Minibinder substitutions against a Leptospiraceae STAS domain protein

The target is a STAS domain-containing protein from a Leptospiraceae bacterium.

Target sequence: MAINNLKVDEFEVETTLNKSVLELKFRGSIHAANPEEFMQPFFDDIINEALSRKLSLKCDFVELEYMNSASIPPLIHLLRQLAENEINGDFIYDSSRKVQTASFRALDVIARKSDYTNVKGV

Starting binder sequence: RLSLVELIERIVAYIFRRIQRIVRRAEESGGDFGVSDAEVDRRVNSLFRRLDRLLDRNEPLFFRRR

A model of the two together, with the target as the first chain:
Amino acid sequence: MAINNLKVDEFEVETTLNKSVLELKFRGSIHAANPEEFMQPFFDDIINEALSRKLSLKCDFVELEYMNSASIPPLIHLLRQLAENEINGDFIYDSSRKVQTASFRALDVIARKSDYTNVKGV
Amino acid sequence: RLSLVELIERIVAYIFRRIQRIVRRAEESGGDFGVSDAEVDRRVNSLFRRLDRLLDRNEPLFFRRR
Repeated sequence: MAINNLKVDEFEVETTLNKSVLELKFRGSIHAANPEEFMQPFFDDIINEALSRKLSLKCDFVELEYMNSASIPPLIHLLRQLAENEINGDFIYDSSRKVQTASFRALDVIARKSDYTNVKGV
Repeated sequence: RLSLVELIERIVAYIFRRIQRIVRRAEESGGDFGVSDAEVDRRVNSLFRRLDRLLDRNEPLFFRRR
């Protein structure tokens, strides 16, 4: 039962358990050429913990300054894992920022095909 | 040989890169020729509609629900 934070260079994810919601706060910037190498194992651990403890997810990207396009496939895999395992997941972005608003619309197109995933601007 | 999942991942990554390029160019031009939010939306909306239709046609294969 170990839910660890992730820290790679200037990119970090802080995990916090708030009742039955596992909160992931993304910060910094993702510039790595192959970010799946650290993102995928981390998301696998998150999914296993959420299944084990019957948690939902809240993924908060408001403080994430930058992510490269190589980071998109791991996020799509997370969306698919949430749907496949029937885990509710909210993805939160900053609607005042042009890049986030437009970028997370692309993820929202995918997320709204599932009853378990939701992408929301704040 | 691209799977459906890989194809969708590439399309989304392409849309993401295009948006970043549009916004970066607007910020660099900062002066007379910046790109408004509405113009960004207009340039990418057709790509979003194509993605949405592709997912609608292939949702069962992309999300395996039972």

All structures here are predicted, and every change in binding is a computational model's assessment of them, not a measurement.

The first candidate carries F62N. The binder's Phe62, at the end of helix 2, rests against target Ile76, Arg80 and Ile110, with a backbone hydrogen bond to Arg80. Predicted affinity is lower than for the starting design. The model cannot place this variant reliably, but a small polar amide is plausibly a poor partner for the two isoleucines.

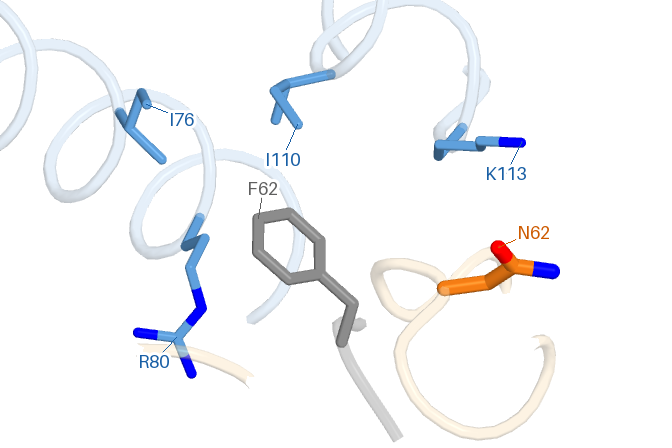
F62N beside target Ile76, Arg80, Ile110 and Lys113, with the old side chain gray, the new one orange and target residues blue. Here and below, any dashes link polar atoms that lie close in one sampled model; the discussion ignores those that don't recur across predictions.

F16D changes a helix 1 ring that touches target Met67, Asn68, Ser69, Ile72 and Ser103. The candidate ranks lower than the start. Its binding geometry is uncertain; the likely cost is putting a charge where a nonpolar ring covered the target.

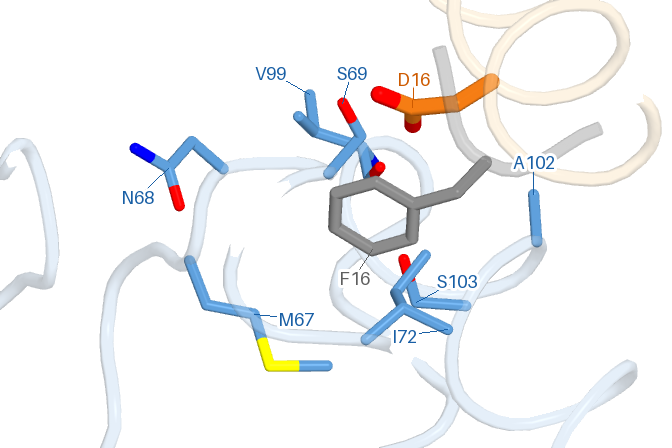
F16D among target residues including Met67, Ser69, Ile72 and Ser103.

V5A+N45A+F62L alters the Phe62 ring along with binder Val5, which leans on target Arg80, and binder Asn45, which hydrogen bonds to target Arg105. It is far inferior to the start by the score. No dependable complex emerges, and although each substitution shrinks a contacting side chain, the loss cannot be assigned to any one.

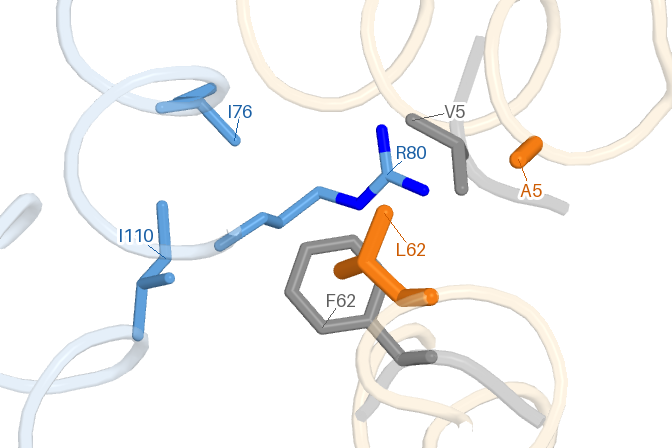
F62L and V5A near target Ile76, Arg80 and Ile110.

I8W replaces a helix 1 isoleucine that only grazes target Ile110. By the model, this candidate is less likely to bind than the start. Its contacts are unresolved, though tryptophan may be too bulky for the space.

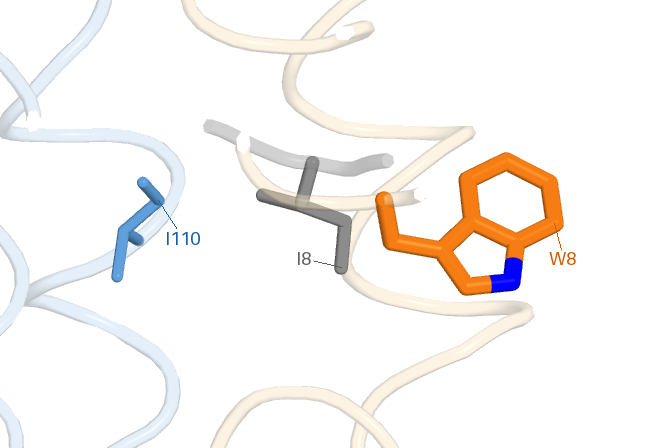
I8W laid onto the earlier design's pose, beside target Ile110.

V5W+F48Y+L55Y+F62G revisits binder Val5 and Phe62 and also changes Phe48, which lies on target Arg105 and Ala106, and Leu55, which meets target Val109, Ile110 and Lys113. The combination ranks lower, leaving the start as the running best. With no trustworthy placement, added bulk and a helix-weakening glycine are both possible causes.

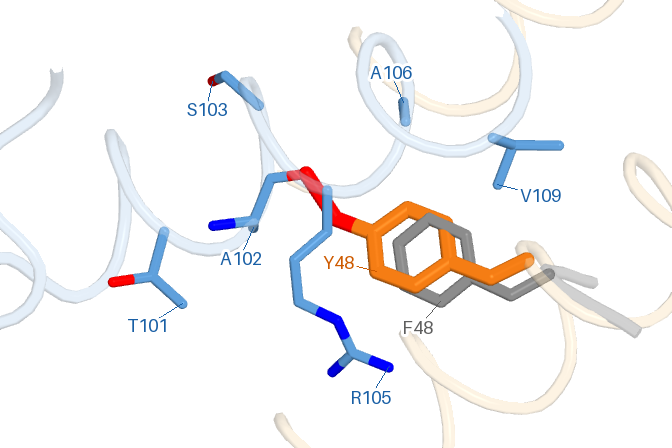
F48Y near target residues including Ala102, Arg105, Ala106 and Val109.

F63Y adds a hydroxyl to a ring in the binder's tail that sits among target Arg80, Ala83, Ile110, Lys113 and Ser114. Predicted affinity is lower. The model settles on no clear arrangement, but the hydroxyl may crowd this site or be buried without a partner.

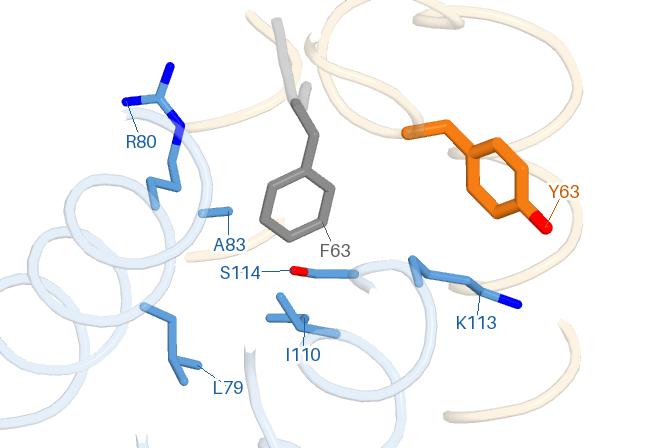
F63Y laid onto the earlier design's pose, with target residues including Arg80, Ala83, Ile110 and Ser114.

L55V shortens the helix 2 residue facing target Val109, Ile110 and Lys113. The candidate ranks higher and becomes the running best. Valine keeps the same partners, while binder Val23 gains target Ala102 and binder Phe63 gains target Leu79. Helix 1 gives up some packing on target Ile72 and Asn68 and a hydrogen bond to Ser69. The smaller side chain may let the binder settle differently.

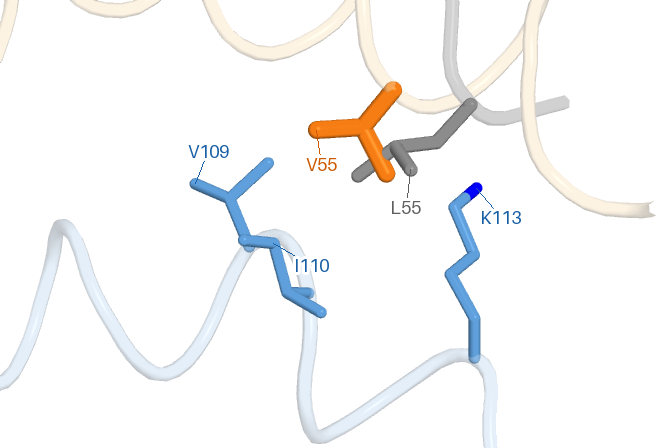
L55V against target Val109, Ile110 and Lys113.

V12I+F16R+E27Y+E59A is made on that design. Binder Val12 touches target Ile76 and Ile110, and binder Phe16 covers target Met67, Ser69, Ile72 and Ser103. The binder's Glu27 skims target Lys98 and Val99, and its Glu59 meets target Lys113. Predicted affinity is far lower. No reliable structure results. A charge at position 16 is again a suspect, but its effect is not isolated.

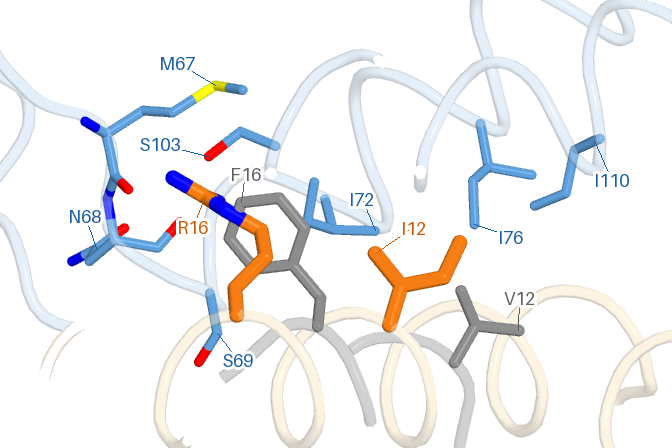
F16R and V12I laid onto the earlier design's pose, near target residues including Ile72, Ile76, Ser103 and Ile110.

F62L now comes alone, replacing a ring that contacts target Ile76 and Arg80. It is superior by the score and is carried forward. Leucine retains the backbone hydrogen bond to Arg80 but not the packing, and binder Phe63 loses target Leu79, so the contacts do not explain the gain. In this background, position 62 evidently needs no aromatic ring.

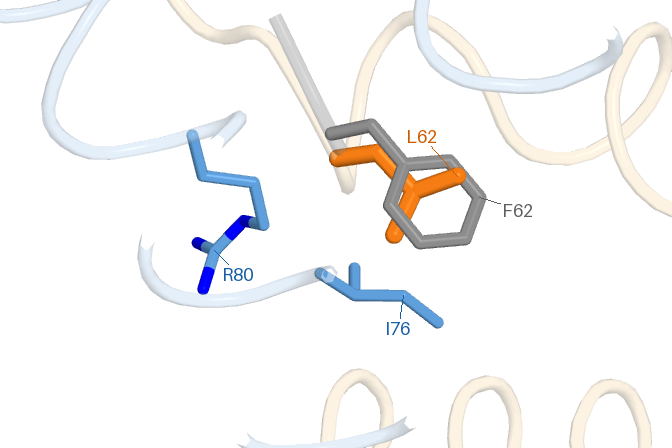
F62L beside target Ile76 and Arg80.

F48R+D52E+R65K changes the binder's Phe48, lying on target Arg105 and Ala106, its Asp52, salt-bridged to target Arg112, and its Arg65, brushing target Asp115. The model finds this candidate more likely to bind, and it becomes the running best. The new Arg48 lies against target Arg105 and Val109, the new Glu52 keeps the bridge and reaches Val109, and the new Lys65 has no lasting contact. Binder Glu59 gains a salt bridge to target Lys113, while binder Phe16 trades target Met67 and Ser69 for Ala106. Long side chains may cover Val109 while keeping their charges exposed, though the credit belongs to the set.

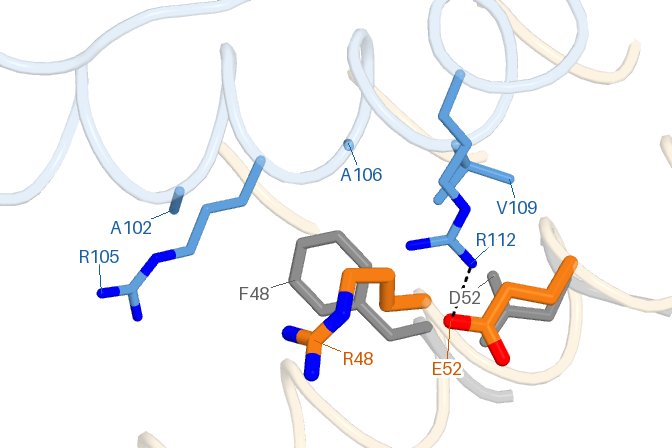
F48R and D52E with target Ala102, Arg105, Ala106, Val109 and Arg112.

E9Y replaces a helix 1 glutamate that touches target Pro73 and Ile76 and forms a salt bridge with Arg80. It ranks lower than the running best. Tyrosine preserves the packing but offers Arg80 only a hydrogen bond, and binder Ala13 loses target Ile72. Giving up the charge pair with nothing gained elsewhere may be the cost.

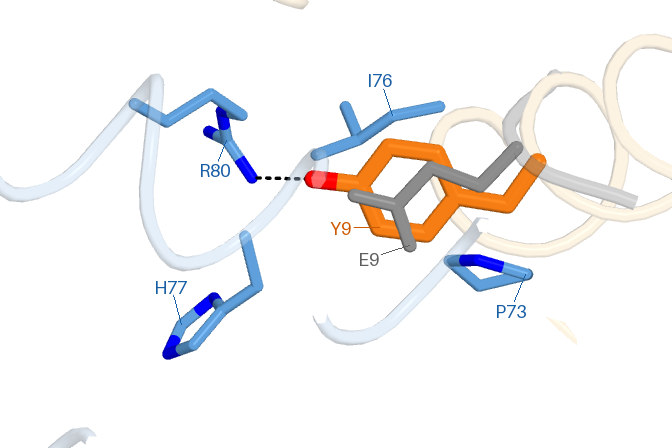
E9Y with target Pro73, Ile76, His77 and Arg80.

E9Y+R10Y+Y14P+R64P joins the same substitution to changes at three binder positions with no persistent target contact. Predicted affinity is higher, and all four pass into the running best. Binder Tyr9 now touches target Pro73 and hydrogen bonds to His77. The binder's Tyr10 and Pro14 stay off the target, and its Pro64 grazes target Arg80. Binder Leu4 gains Arg80 and binder Ile8 gains target Pro73 and Ile76, while binder positions 12, 13 and 16 shed some packing. Proline may bend helix 1 and bring its first turns closer, but no candidate tests it alone.

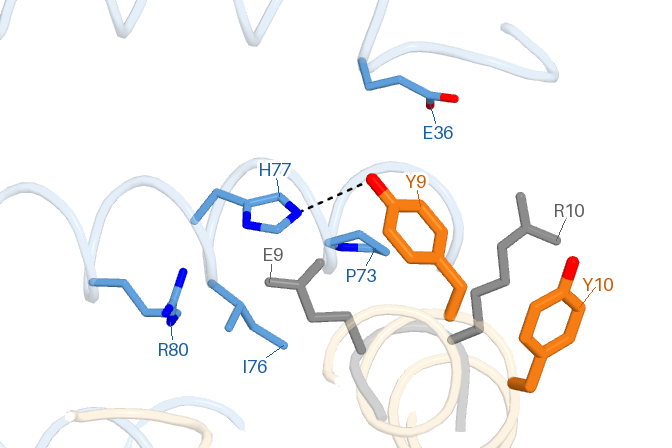
E9Y and R10Y with target Glu36, Pro73, Ile76, His77 and Arg80.

V12I+S36T+L61I involves the binder's Val12, now only just reaching target Ile76 and Ile110, its Ser36, in a loop off the interface, and its Leu61, skimming target Arg80. The ranking is about the same, so the running best stays. The new Ile12 sits more fully on target Ile110, while the other two positions behave as before. These conservative changes seem too small to matter.

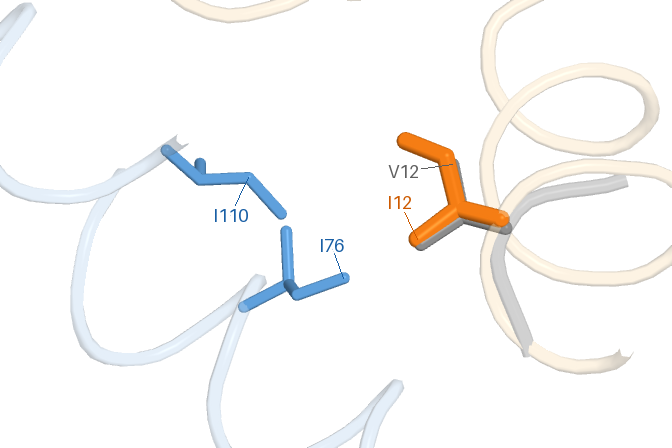
V12I near target Ile76 and Ile110.

A13F+F16W+E52M+E59W spans both helices. Binder Ala13 touches target Pro73, binder Phe16 sits on target Ile72, Ala106 and Leu107, and the two glutamates pair with target Arg112 and Lys113. This candidate is far less likely to bind, by the model. The new Phe13 adds target Ser69, and the new Trp16 adds target Ile76 and Ser103. Positions 52 and 59 keep their packing but lose their salt bridges, and hydrogen bonds from binder Tyr9 to target His77 and binder Gln20 to target Ser69 disappear. The extra packing apparently cannot offset crowding or lost polar contacts.

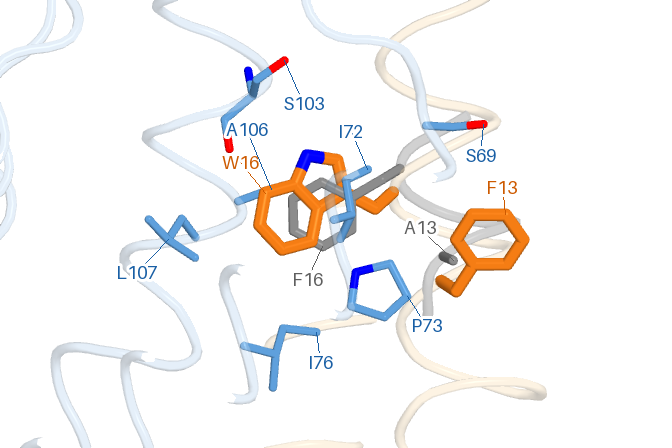
F16W and A13F among target residues including Ser69, Ile72, Pro73 and Ser103.

E59L replaces the helix 2 glutamate that both rests on target Lys113 and pairs with its charge. Predicted affinity is essentially unchanged, and the substitution is not kept. Leucine still lies on the lysine, but the salt bridge is gone, as is the bond from binder Tyr9 to target His77. Neither appears essential.

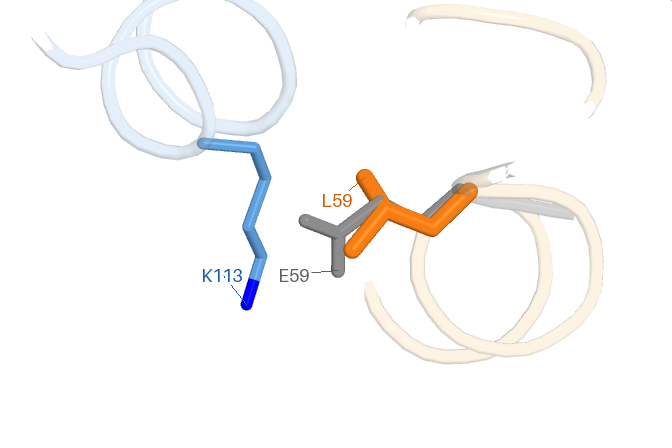
E59L beside target Lys113.

L62N changes a residue held to target Arg80 by a backbone hydrogen bond. The candidate is inferior to the running best by the score. That bond survives and nearby binder residues gain contacts with target Leu79, Arg80 and Tyr116, but binder Val55 leaves target Val109 and Ile110, and binder Tyr9 loses its bond to target His77. Asparagine here may shift the end of helix 2 off the nonpolar patch.

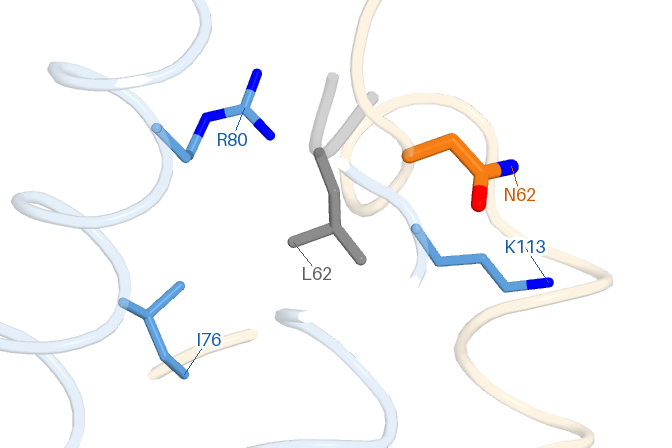
L62N near target Ile76, Arg80 and Lys113.

V12I+Q20F+S46A alters the binder's lightly engaged Val12, its noncontacting Ser46, and its Gln20, which hydrogen bonds to target Ser103 and the backbone of Met67 and Ser69. It ranks about level with the running best, which is retained. The new Phe20 covers target Asn68, Ser69, Ile72 and Ser103, and the new Ile12 meets target Ile110. Binder Arg24 reaches target Met67 and Val99, and binder Asp37 pairs with target Lys98. These gains may balance the lost hydrogen bonds.

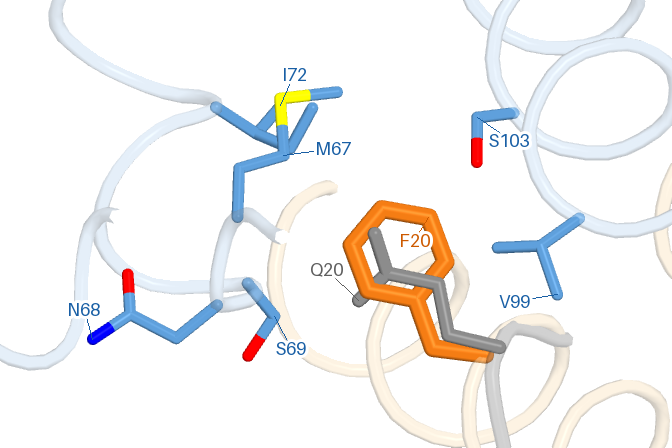
Q20F among target Met67, Asn68, Ser69, Ile72, Val99 and Ser103.

R17A+V23A+L51I+R66Q changes the binder's Arg17, on target Ser69; its Val23, on target Lys98 and Val99; its Leu51, on target Ala106 and Val109; and its Arg66, brushing target Glu86 and Asp115. The candidate is about as likely to bind, by the model, and is not adopted. Position 17 now only grazes Ser69, position 23 keeps Val99, position 51 moves to target Ile110, and position 66 disengages. New contacts from binder Arg24 and Glu27 to target Arg97 through Val99 may compensate.

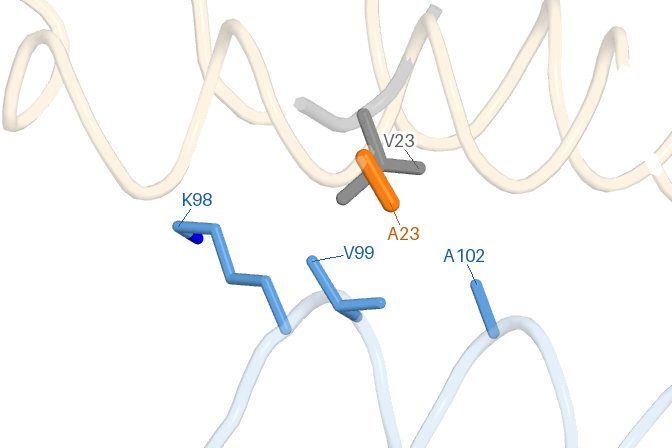
V23A near target Lys98, Val99 and Ala102.

The best design overall is the twelfth candidate, which carries E9Y+R10Y+Y14P+F48R+D52E+L55V+F62L+R64P+R65K. It ranks far higher than the start, and its interface is predicted with confidence.

Final binder sequence: RLSLVELIYYIVAPIFRRIQRIVRRAEESGGDFGVSDAEVDRRVNSLRRRLERLVDRNEPLLFPKR

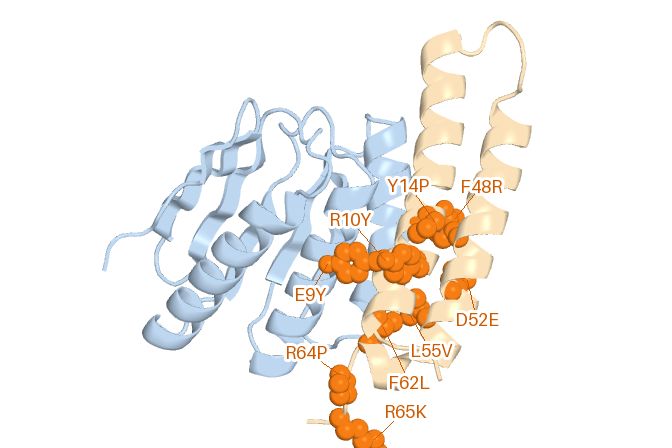
The final complex, with the target pale blue, the binder pale orange and side chains that differ from the start as orange spheres.

The predictions favor a binder that covers the target's nonpolar helix faces with closely fitted side chains. On helix 1, that means phenylalanine at 16 against target Ile72, Ala106 and Leu107, and isoleucine at 8 against target Pro73 and Ile76. Further along, they favor a compact valine at 55 on target Val109 and Ile110, leucine at 62 beside target Arg80, and phenylalanine at 63 between target Ala83 and Ile110.

Around that core, the best model has binder Arg48 and Glu52 lying across target Val109, with acids at 52, 56 and 59 facing target Arg112 and Lys113, though the charge at 59 is dispensable. Binder positions 12, 17, 20, 23 and 51 tolerate the combinations that rank level. Tyrosine at 9 is favored only with its companion substitutions.

The predictions argue against aspartate at 16, asparagine at 62, tyrosine at 63 and tryptophan at 8. Less certainly, since they come in combinations, they also disfavor arginine or tryptophan at 16 and several enlarged interface residues at once.